# A helical minibinder on ribosomal protein eS24

The surface covered by this binder belonged to small ribosomal subunit protein eS24 from Candidatus Bathyarchaeota archaeon. It joined a loop carrying a pair of leucines to a short helix carrying a pair of isoleucines, with polar and charged residues around them. The binder was a helical protein of 92 residues. All structures and binding effects described here were computed, not measured.

Target sequence: MRWLALKINVISNKRNELLKRNEVIFSISHNGSPTPSRIEVRREIARILKVDAERVYIRKIESVTGAAASIGEAHIYDSQDQAEIIEPEHIIRRNTQQNKGG

Starting binder: HEKELRRKIKIVFRFFKFLIKKHGSKRLKRLFKEIKKKAKKAPASKRLMKFLNFAINAYKETLSSGKLPSLKEAIQLFETMLNILEEIERAQ

Co-folded model of the target and the binder:
Amino acid sequence: MRWLALKINVISNKRNELLKRNEVIFSISHNGSPTPSRIEVRREIARILKVDAERVYIRKIESVTGAAASIGEAHIYDSQDQAEIIEPEHIIRRNTQQNKGG
Amino acid sequence: HEKELRRKIKIVFRFFKFLIKKHGSKRLKRLFKEIKKKAKKAPASKRLMKFLNFAINAYKETLSSGKLPSLKEAIQLFETMLNILEEIERAQ
Repeated sequence: MRWLALKINVISNKRNELLKRNEVIFSISHNGSPTPSRIEVRREIARILKVDAERVYIRKIESVTGAAASIGEAHIYDSQDQAEIIEPEHIIRRNTQQNKGG
Repeated sequence: HEKELRRKIKIVFRFFKFLIKKHGSKRLKRLFKEIKKKAKKAPASKRLMKFLNFAINAYKETLSSGKLPSLKEAIQLFETMLNILEEIERAQ
């Protein structure tokens, strides 16, 4: 069963060559759907940008007051290895664990 | 080992000084002061060593390409090292 239409729009996509990542600002239009999980957003960003999901790290998603929309930030690293060096561990955990694990 | 850690820190600090000089940023200077204080007593860690190797490679690439990292990029690099050092400090 496919998820209902989750509309994510990429607002900006800036290159950080020093840290070997792209820094993306995006919006989510909820359209009556529940707030999506970080894992769902991660997969959709990866699909839109045509990159492996393991390279995508959702930093934050914040609701826009008075709208059925959210604004978020993601980092897309050139490799998972670079993400593990640079991205804070708590962000890595949020993006790689669907349920709390050990 | 400890000698290898200190040698790599010295190389990375040379890169940080270069970035501070090129940007003339008070924010980079303030971050570097904190980094120096915490690095002086930091033991080796796997993540710190990997970061130092990453930063040394970034230094080499900056010199070879002649392309100066932006102020925002430099701030994020300094903040990354500071975060790693703070993580080490909390684990002691």

Binder helices 3 and 4 formed most of the starting interface. Binder F51 and T80 lay against target I86, binder L77 covered target L18 and L19, and binder F54 spanned the target's loop and helix. Each mutant was made from, and compared with, the best design so far, called the reference. Replacements always refer to the binder.

## The target helix and the neighbouring loop

K50R with F51I yielded a binder predicted to grip the target more firmly than the starting design. Both helix 3 positions still rested on target I85. The smaller I51 no longer reached target I86, while binder F54 gained contact with target I85. Elsewhere, binder F15 left target L18, and binder Q76 lost a hydrogen bond to target R21. These mixed changes did not single out either replacement. The mutant became the reference.

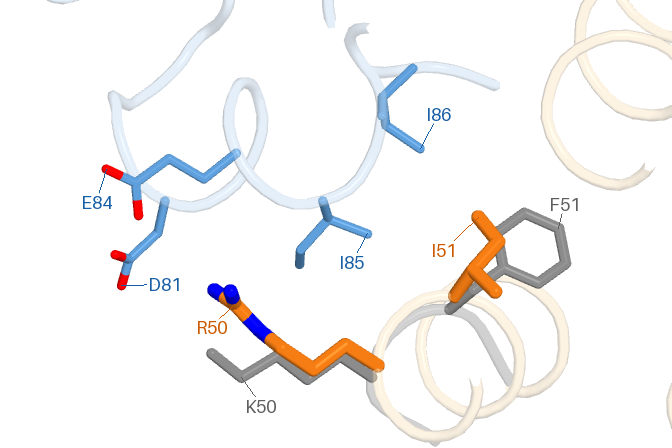
F51I and K50R are shown with target D81, E84, I85 and I86, with old side chains gray, new ones orange and target residues blue. Dashes in these pictures mark polar contacts in a single prediction; the description keeps to bonds found in a majority of the models.

When E73L and N83S were introduced, the prediction was much looser binding. On helix 4, binder E73 had lain against target N16 and L18 and hydrogen-bonded to the backbone of target E17, whereas binder N83 had only grazed target P88. Leucine could not make that bond, but the mutant had no reliable placement on the target, so the cause remained uncertain.

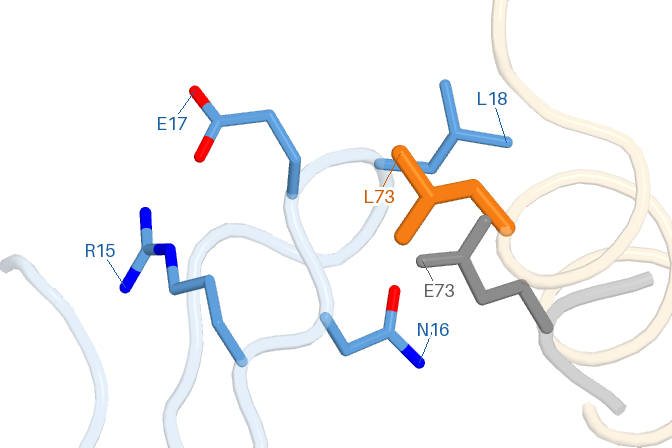
E73L is shown beside target R15, N16, E17 and L18.

Versus the reference, the L63K and I84V mutant was probably the stronger binder, as modelled. Binder position 63 on helix 3 made no lasting target contact in either form, and position 84 on helix 4 only brushed target I85 before and after. The contacts did not explain the gain. Both replacements were carried forward.

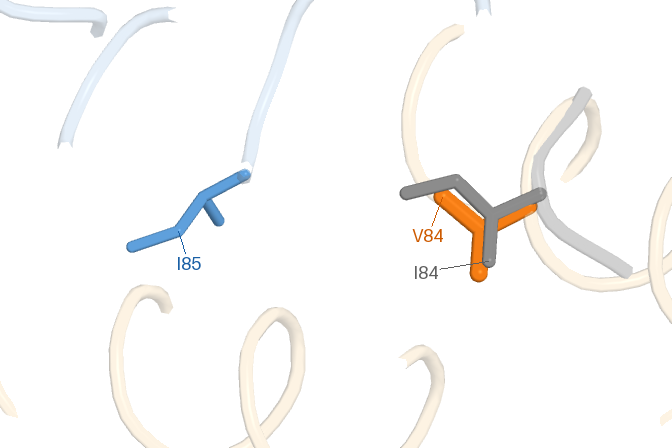
I84V is shown beside target I85.

R47L, E73K and N83V were evaluated together, and this mutant was predicted to bind far more weakly than the reference. Binder R47 on helix 3 had hydrogen-bonded to the backbone of target E84 and I85 and formed a salt bridge with target E89. Arginine suits the exposed carbonyls at a helix end, to which a leucine side chain can donate nothing. Yet the charge at binder position 73 was also reversed, and no dependable complex emerged to separate the effects.

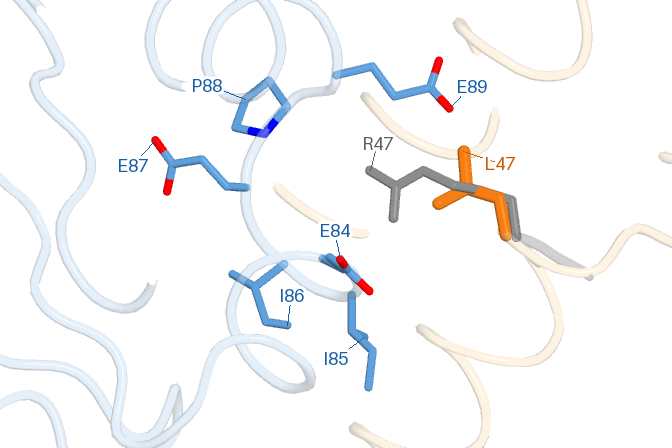
R47L is laid onto the earlier design's pose beside target E84, I85, I86, E87, P88 and E89.

In terms of predicted binding, E73I with Q76N made the binder far inferior to the reference. Binder I73 still touched target N16 and L18 but lost the backbone bond to target E17. A turn along helix 4, Q76 had hydrogen-bonded to target N16 and E23, which asparagine scarcely reached, presumably because it was shorter. Binder R47 also lost its backbone bonds and binder L77 left target L19, although binder A58 met target L18.

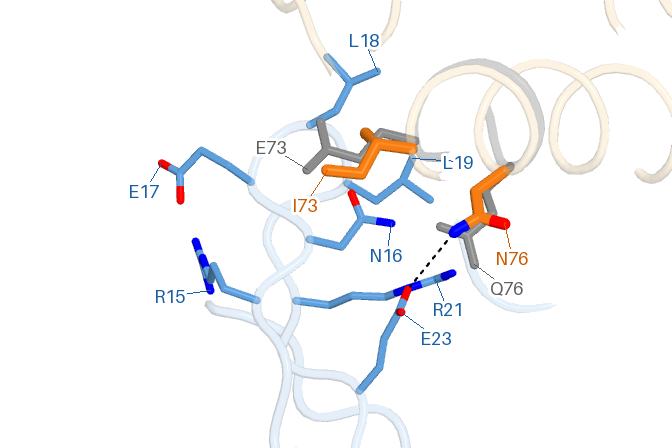
E73I and Q76N are shown with target R15, N16, E17, L18, L19, R21 and E23.

## The hydrophobic centre and its borders

F54R with E87I yielded a binder expected to grip the target far less firmly than the reference. Binder F54 had nestled among target L19, K20, Q82, I85 and I86, and binder E87 on helix 4 had hydrogen-bonded to the backbone of target E89. A positive charge in a largely nonpolar site beside a lysine was plausibly costly, as was removing that bond, but the mutant's position was too uncertain to tell.

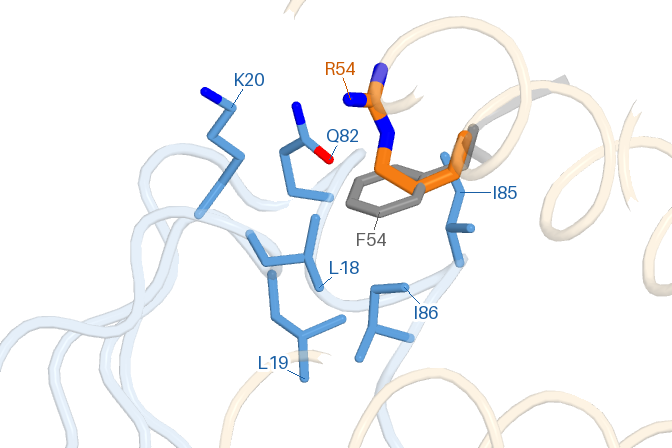
F54R is laid onto the earlier design's pose among target L18, L19, K20, Q82, I85 and I86.

When L77M and N83V were introduced, predicted binding held about steady. On helix 4, methionine covered target L18 and L19 as leucine had, and valine took over the contact that asparagine now made with target P88. Nonpolar packing apparently sufficed at both positions. The reference was retained.

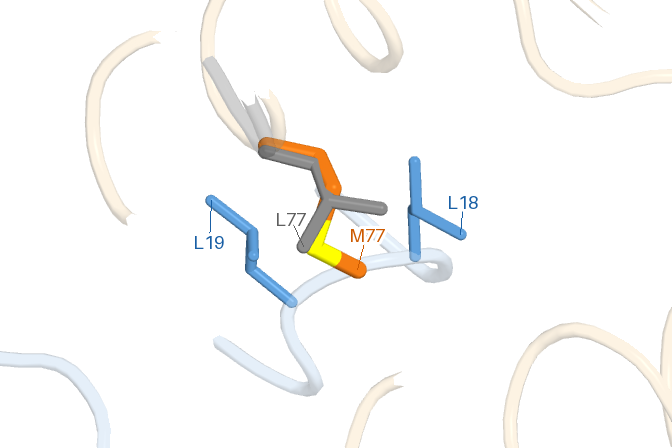
L77M is shown with target L18 and L19.

Versus the reference, the I51M, P69I and K72E mutant was predicted to be the weaker binder. Binder M51 reached target I86 as well as I85, and I69, in a binder loop, stayed on target L18. Binder K72 had only skimmed target E23, whereas E72 formed a salt bridge with target K14. These seemingly favorable contacts did not account for the loss.

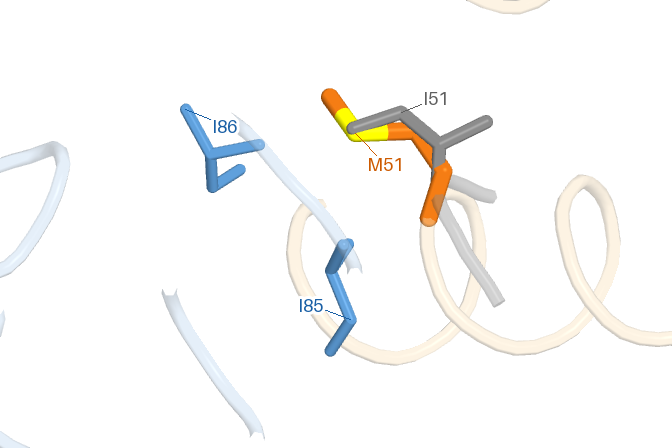
I51M is shown with target I85 and I86.

R47Y and T80L were evaluated next, and the computed binding was far weaker than that of the reference. The mutant could not be placed with confidence. Tyrosine lacked the charge and multiple donors with which binder R47 had engaged target E84, I85 and E89. Leucine may also have crowded target I86, against which the smaller T80 of binder helix 4 had fitted.

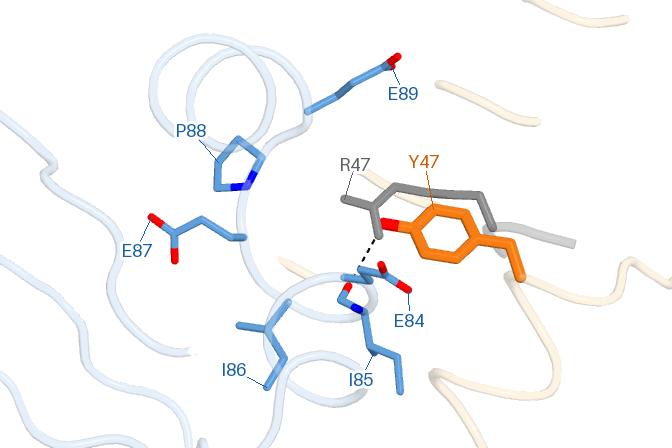
R47Y is shown with target E84, I85, I86, E87, P88 and E89.

For binding the target, R47T with F54Q was predicted to leave the binder far inferior to the reference. Threonine was too short to copy the arginine's bonds at the end of the target helix, and glutamine put a polar amide where a ring had covered target L19, I85 and I86. Either change could have been responsible, and no trustworthy bound arrangement was found.

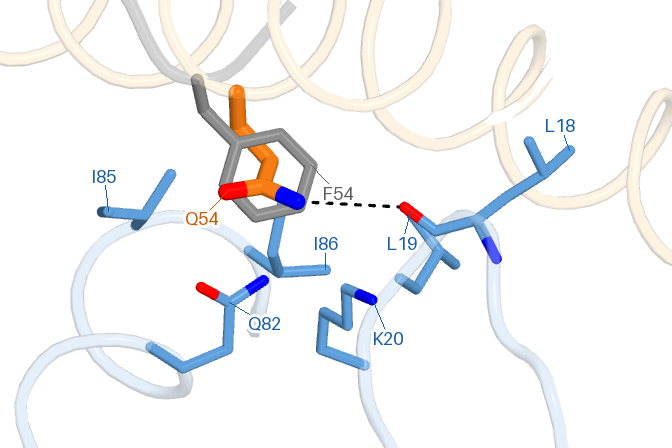
F54Q is shown among target L18, L19, K20, Q82, I85 and I86.

I51V with E73H yielded a binder modelled to grip the target about as firmly as the reference, which was kept. Valine stayed on target I85, and histidine on target N16 and L18. The bond to the backbone of target E17 disappeared, as did those from binder R47 to target E84 and I85. Losing these same bonds was therefore unlikely to be the whole explanation for the E73I and Q76N mutant.

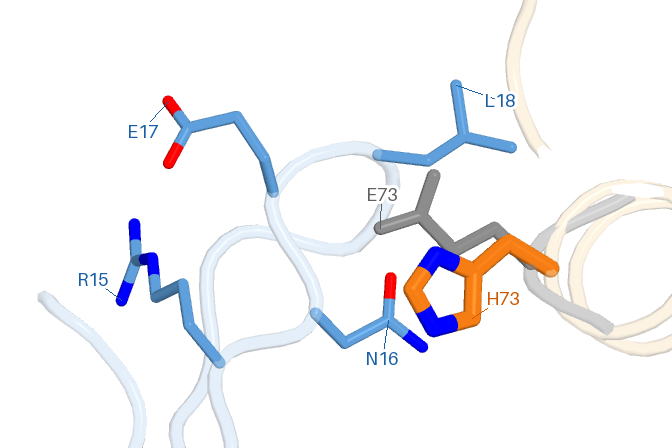
E73H is shown beside target R15, N16, E17 and L18.

Introducing F54I, P69V and V84I led to much looser predicted binding. Binder I54 only brushed target L18, Q82 and I86, binder V69 scarcely met target L18, and binder position 84 remained marginal. Binder I51 and L77 lost their packing against target I85 and L19, respectively, and the salt bridge from binder E61 to target K20 broke. The branched isoleucine may have filled the centre too poorly to keep its neighbours seated.

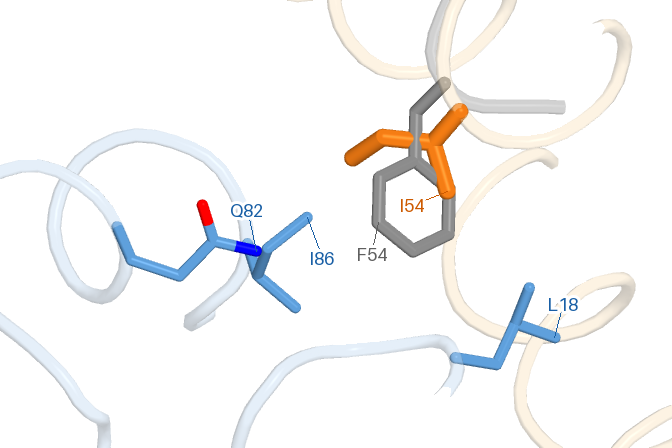
F54I is shown with target L18, Q82 and I86, with the old binder laid onto the new pose.

## The edge beyond the target helix

Versus the reference, the L77V and E87K mutant was expected to be much the weaker binder. Valine offered less reach toward target L18 and L19. Lysine removed a like-charge pairing with target E89 but could not accept a hydrogen bond from its backbone. Without a credible model of the complex, these explanations remained tentative.

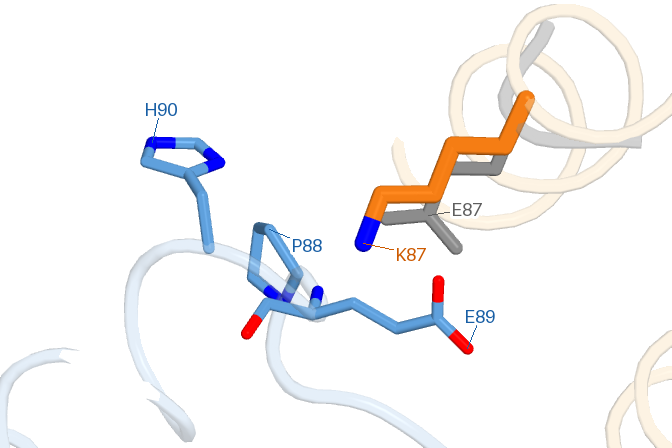
E87K is laid onto the earlier design's pose beside target P88, E89 and H90.

E87K was also evaluated with I51M, and this mutant was predicted to bind far more weakly than the reference. Methionine again reached target I86, but binder K87 only grazed target P88 and E89, and binder Q76 lost its bond to target E23. The glutamate's backbone bond and packing may have outweighed its charge repulsion, although I51M had also appeared in an earlier unfavorable mutant.

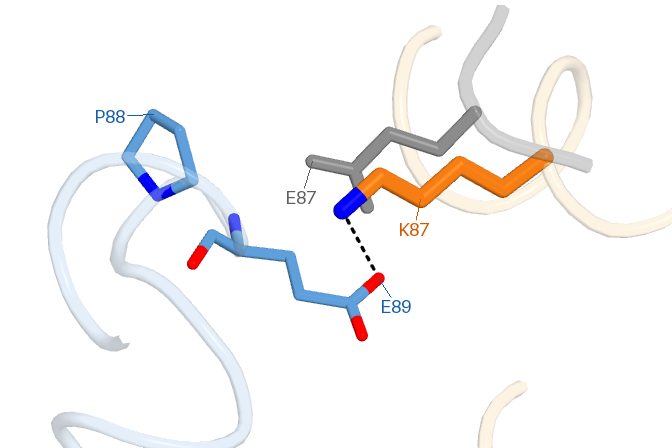
E87K is shown beside target P88 and E89.

## The face of the target's paired isoleucines

In terms of modelled binding, R50A with F54T made the binder inferior to the reference. Alanine still touched target I85 but gave up the arginine's salt bridge to target D81. Threonine made only glancing contacts in place of the ring's broad packing. Binder L77 left target L19 while binder A58 settled on target L18, suggesting a shift that compensated only in part.

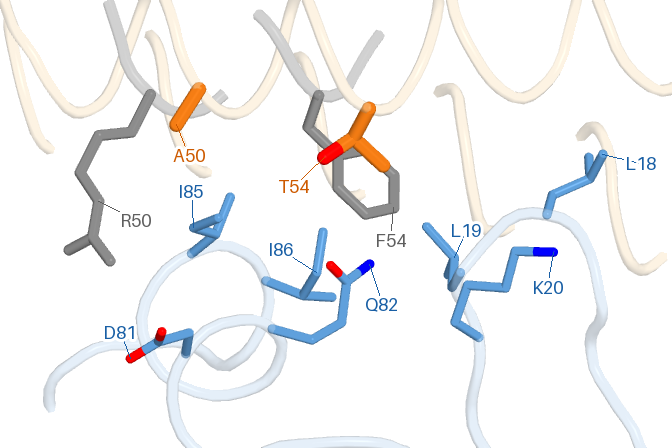
F54T and R50A are shown with target L18, L19, K20, D81, Q82, I85 and I86.

F54L with E87V yielded a binder predicted to hold the target far less firmly than the reference. Leucine kept the centre nonpolar but lacked the broad, flat ring, and the valine side chain could not bond to the backbone of target E89. The mutant found no well-defined position, and the two effects could not be separated.

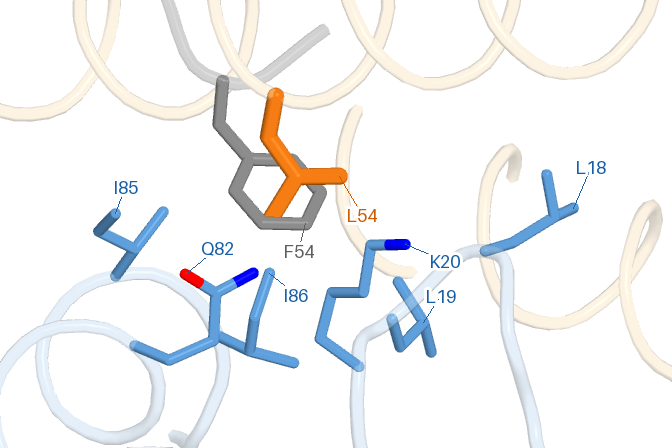
F54L is shown among target L18, L19, K20, Q82, I85 and I86.

When F54W and N83A were introduced, the computed result was much looser binding. Tryptophan kept the phenylalanine's packing partners and added a hydrogen bond to the backbone of target L18, while alanine lost contact with target P88. The contacts did not readily explain so large a decline. The bulkier ring may have fitted with strain, or the missing edge contact may have mattered.

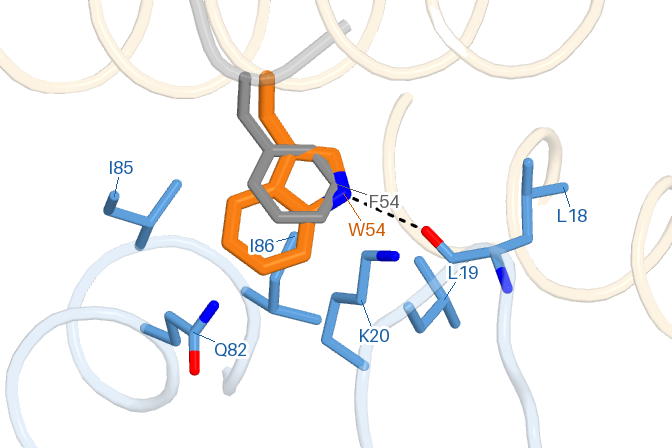
F54W is shown among target L18, L19, K20, Q82, I85 and I86.

Versus the reference, the R27E, I51F and A74S mutant was predicted to be the stronger binder. The restored binder F51 covered target I86 as well as I85. Binder position 27 on helix 2 had no lasting target contact, and position 74 on helix 4 only brushed target L18 in either form. The wider packing may have helped, but methionine had reached the same residues in unfavorable mutants, and no replacement was isolated. This mutant became the reference.

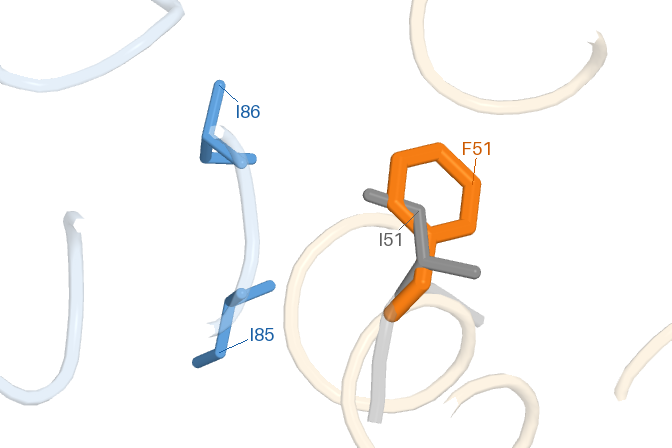
I51F is shown with target I85 and I86.

H1N and T80V were evaluated, and this mutant was expected to bind about as strongly as the new reference. The binder's first residue made no persistent target contact before or after. Valine lay against target I86 as the similarly shaped threonine had, suggesting that the hydroxyl was dispensable. Binder R47 gained a salt bridge to target E89, while binder K72 approached the like charge of target K14. Neither replacement was kept.

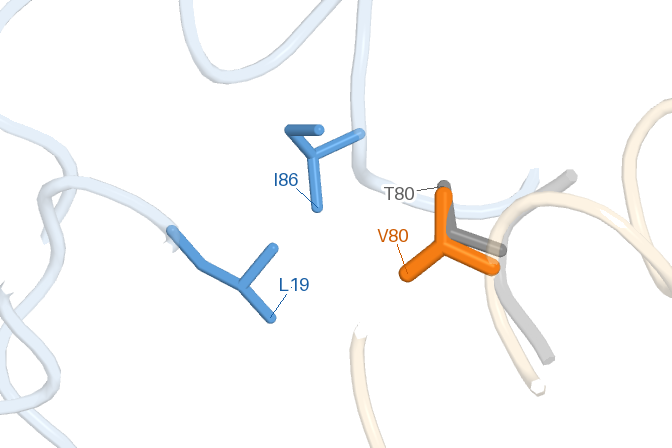
T80V is shown with target L19 and I86.

## The interface as a whole

The best design was the R27E, I51F and A74S mutant, which was predicted to bind far better than the start. It differed from the starting binder by R27E, K50R, L63K, A74S and I84V, since position 51 had returned to phenylalanine.

Final binder: HEKELRRKIKIVFRFFKFLIKKHGSKELKRLFKEIKKKAKKAPASKRLMRFLNFAINAYKETKSSGKLPSLKESIQLFETMLNVLEEIERAQ

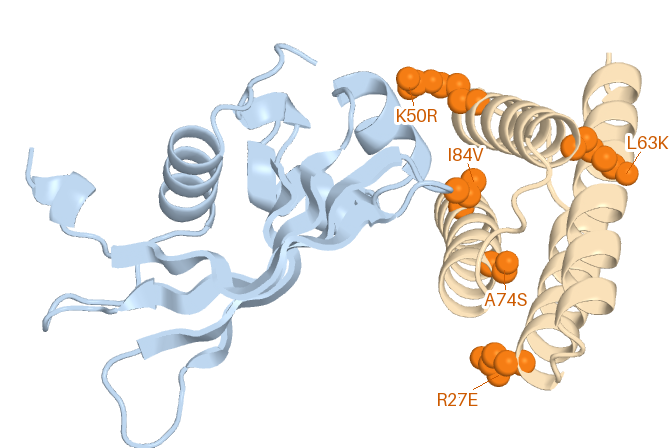
The final complex is shown with the target pale blue, the binder pale orange and the side chains that differ from the start as orange spheres.

The predictions favored a nonpolar centre spanning target L18, L19, I85 and I86. Phenylalanine at binder position 54 bridged the loop and helix, and every mutant that replaced it fared worse, though always with other replacements present. Neighbouring binder positions were more tolerant: 51 accepted phenylalanine, isoleucine or valine, 77 accepted leucine or methionine, and 80 accepted threonine or valine.

Around that centre, the predictions favored long polar side chains. In the final design, binder R47 bonded to the backbone at the end of the target helix, and binder R50 paired with target D81 and E84. Binder E61 paired with target K20, binder Q76 bonded to target N16, and binder E87 bonded to the backbone of target E89. Glutamate or histidine suited binder position 73, and asparagine or valine at binder position 83 maintained contact with target P88.

Although they were tested only in combinations, the changes that the predictions argued against were replacing binder R47 or F54, shortening binder Q76 or L77, placing an aliphatic residue or lysine at binder position 73, and exchanging binder E87 for a nonpolar or positive residue, even with a target glutamate close by.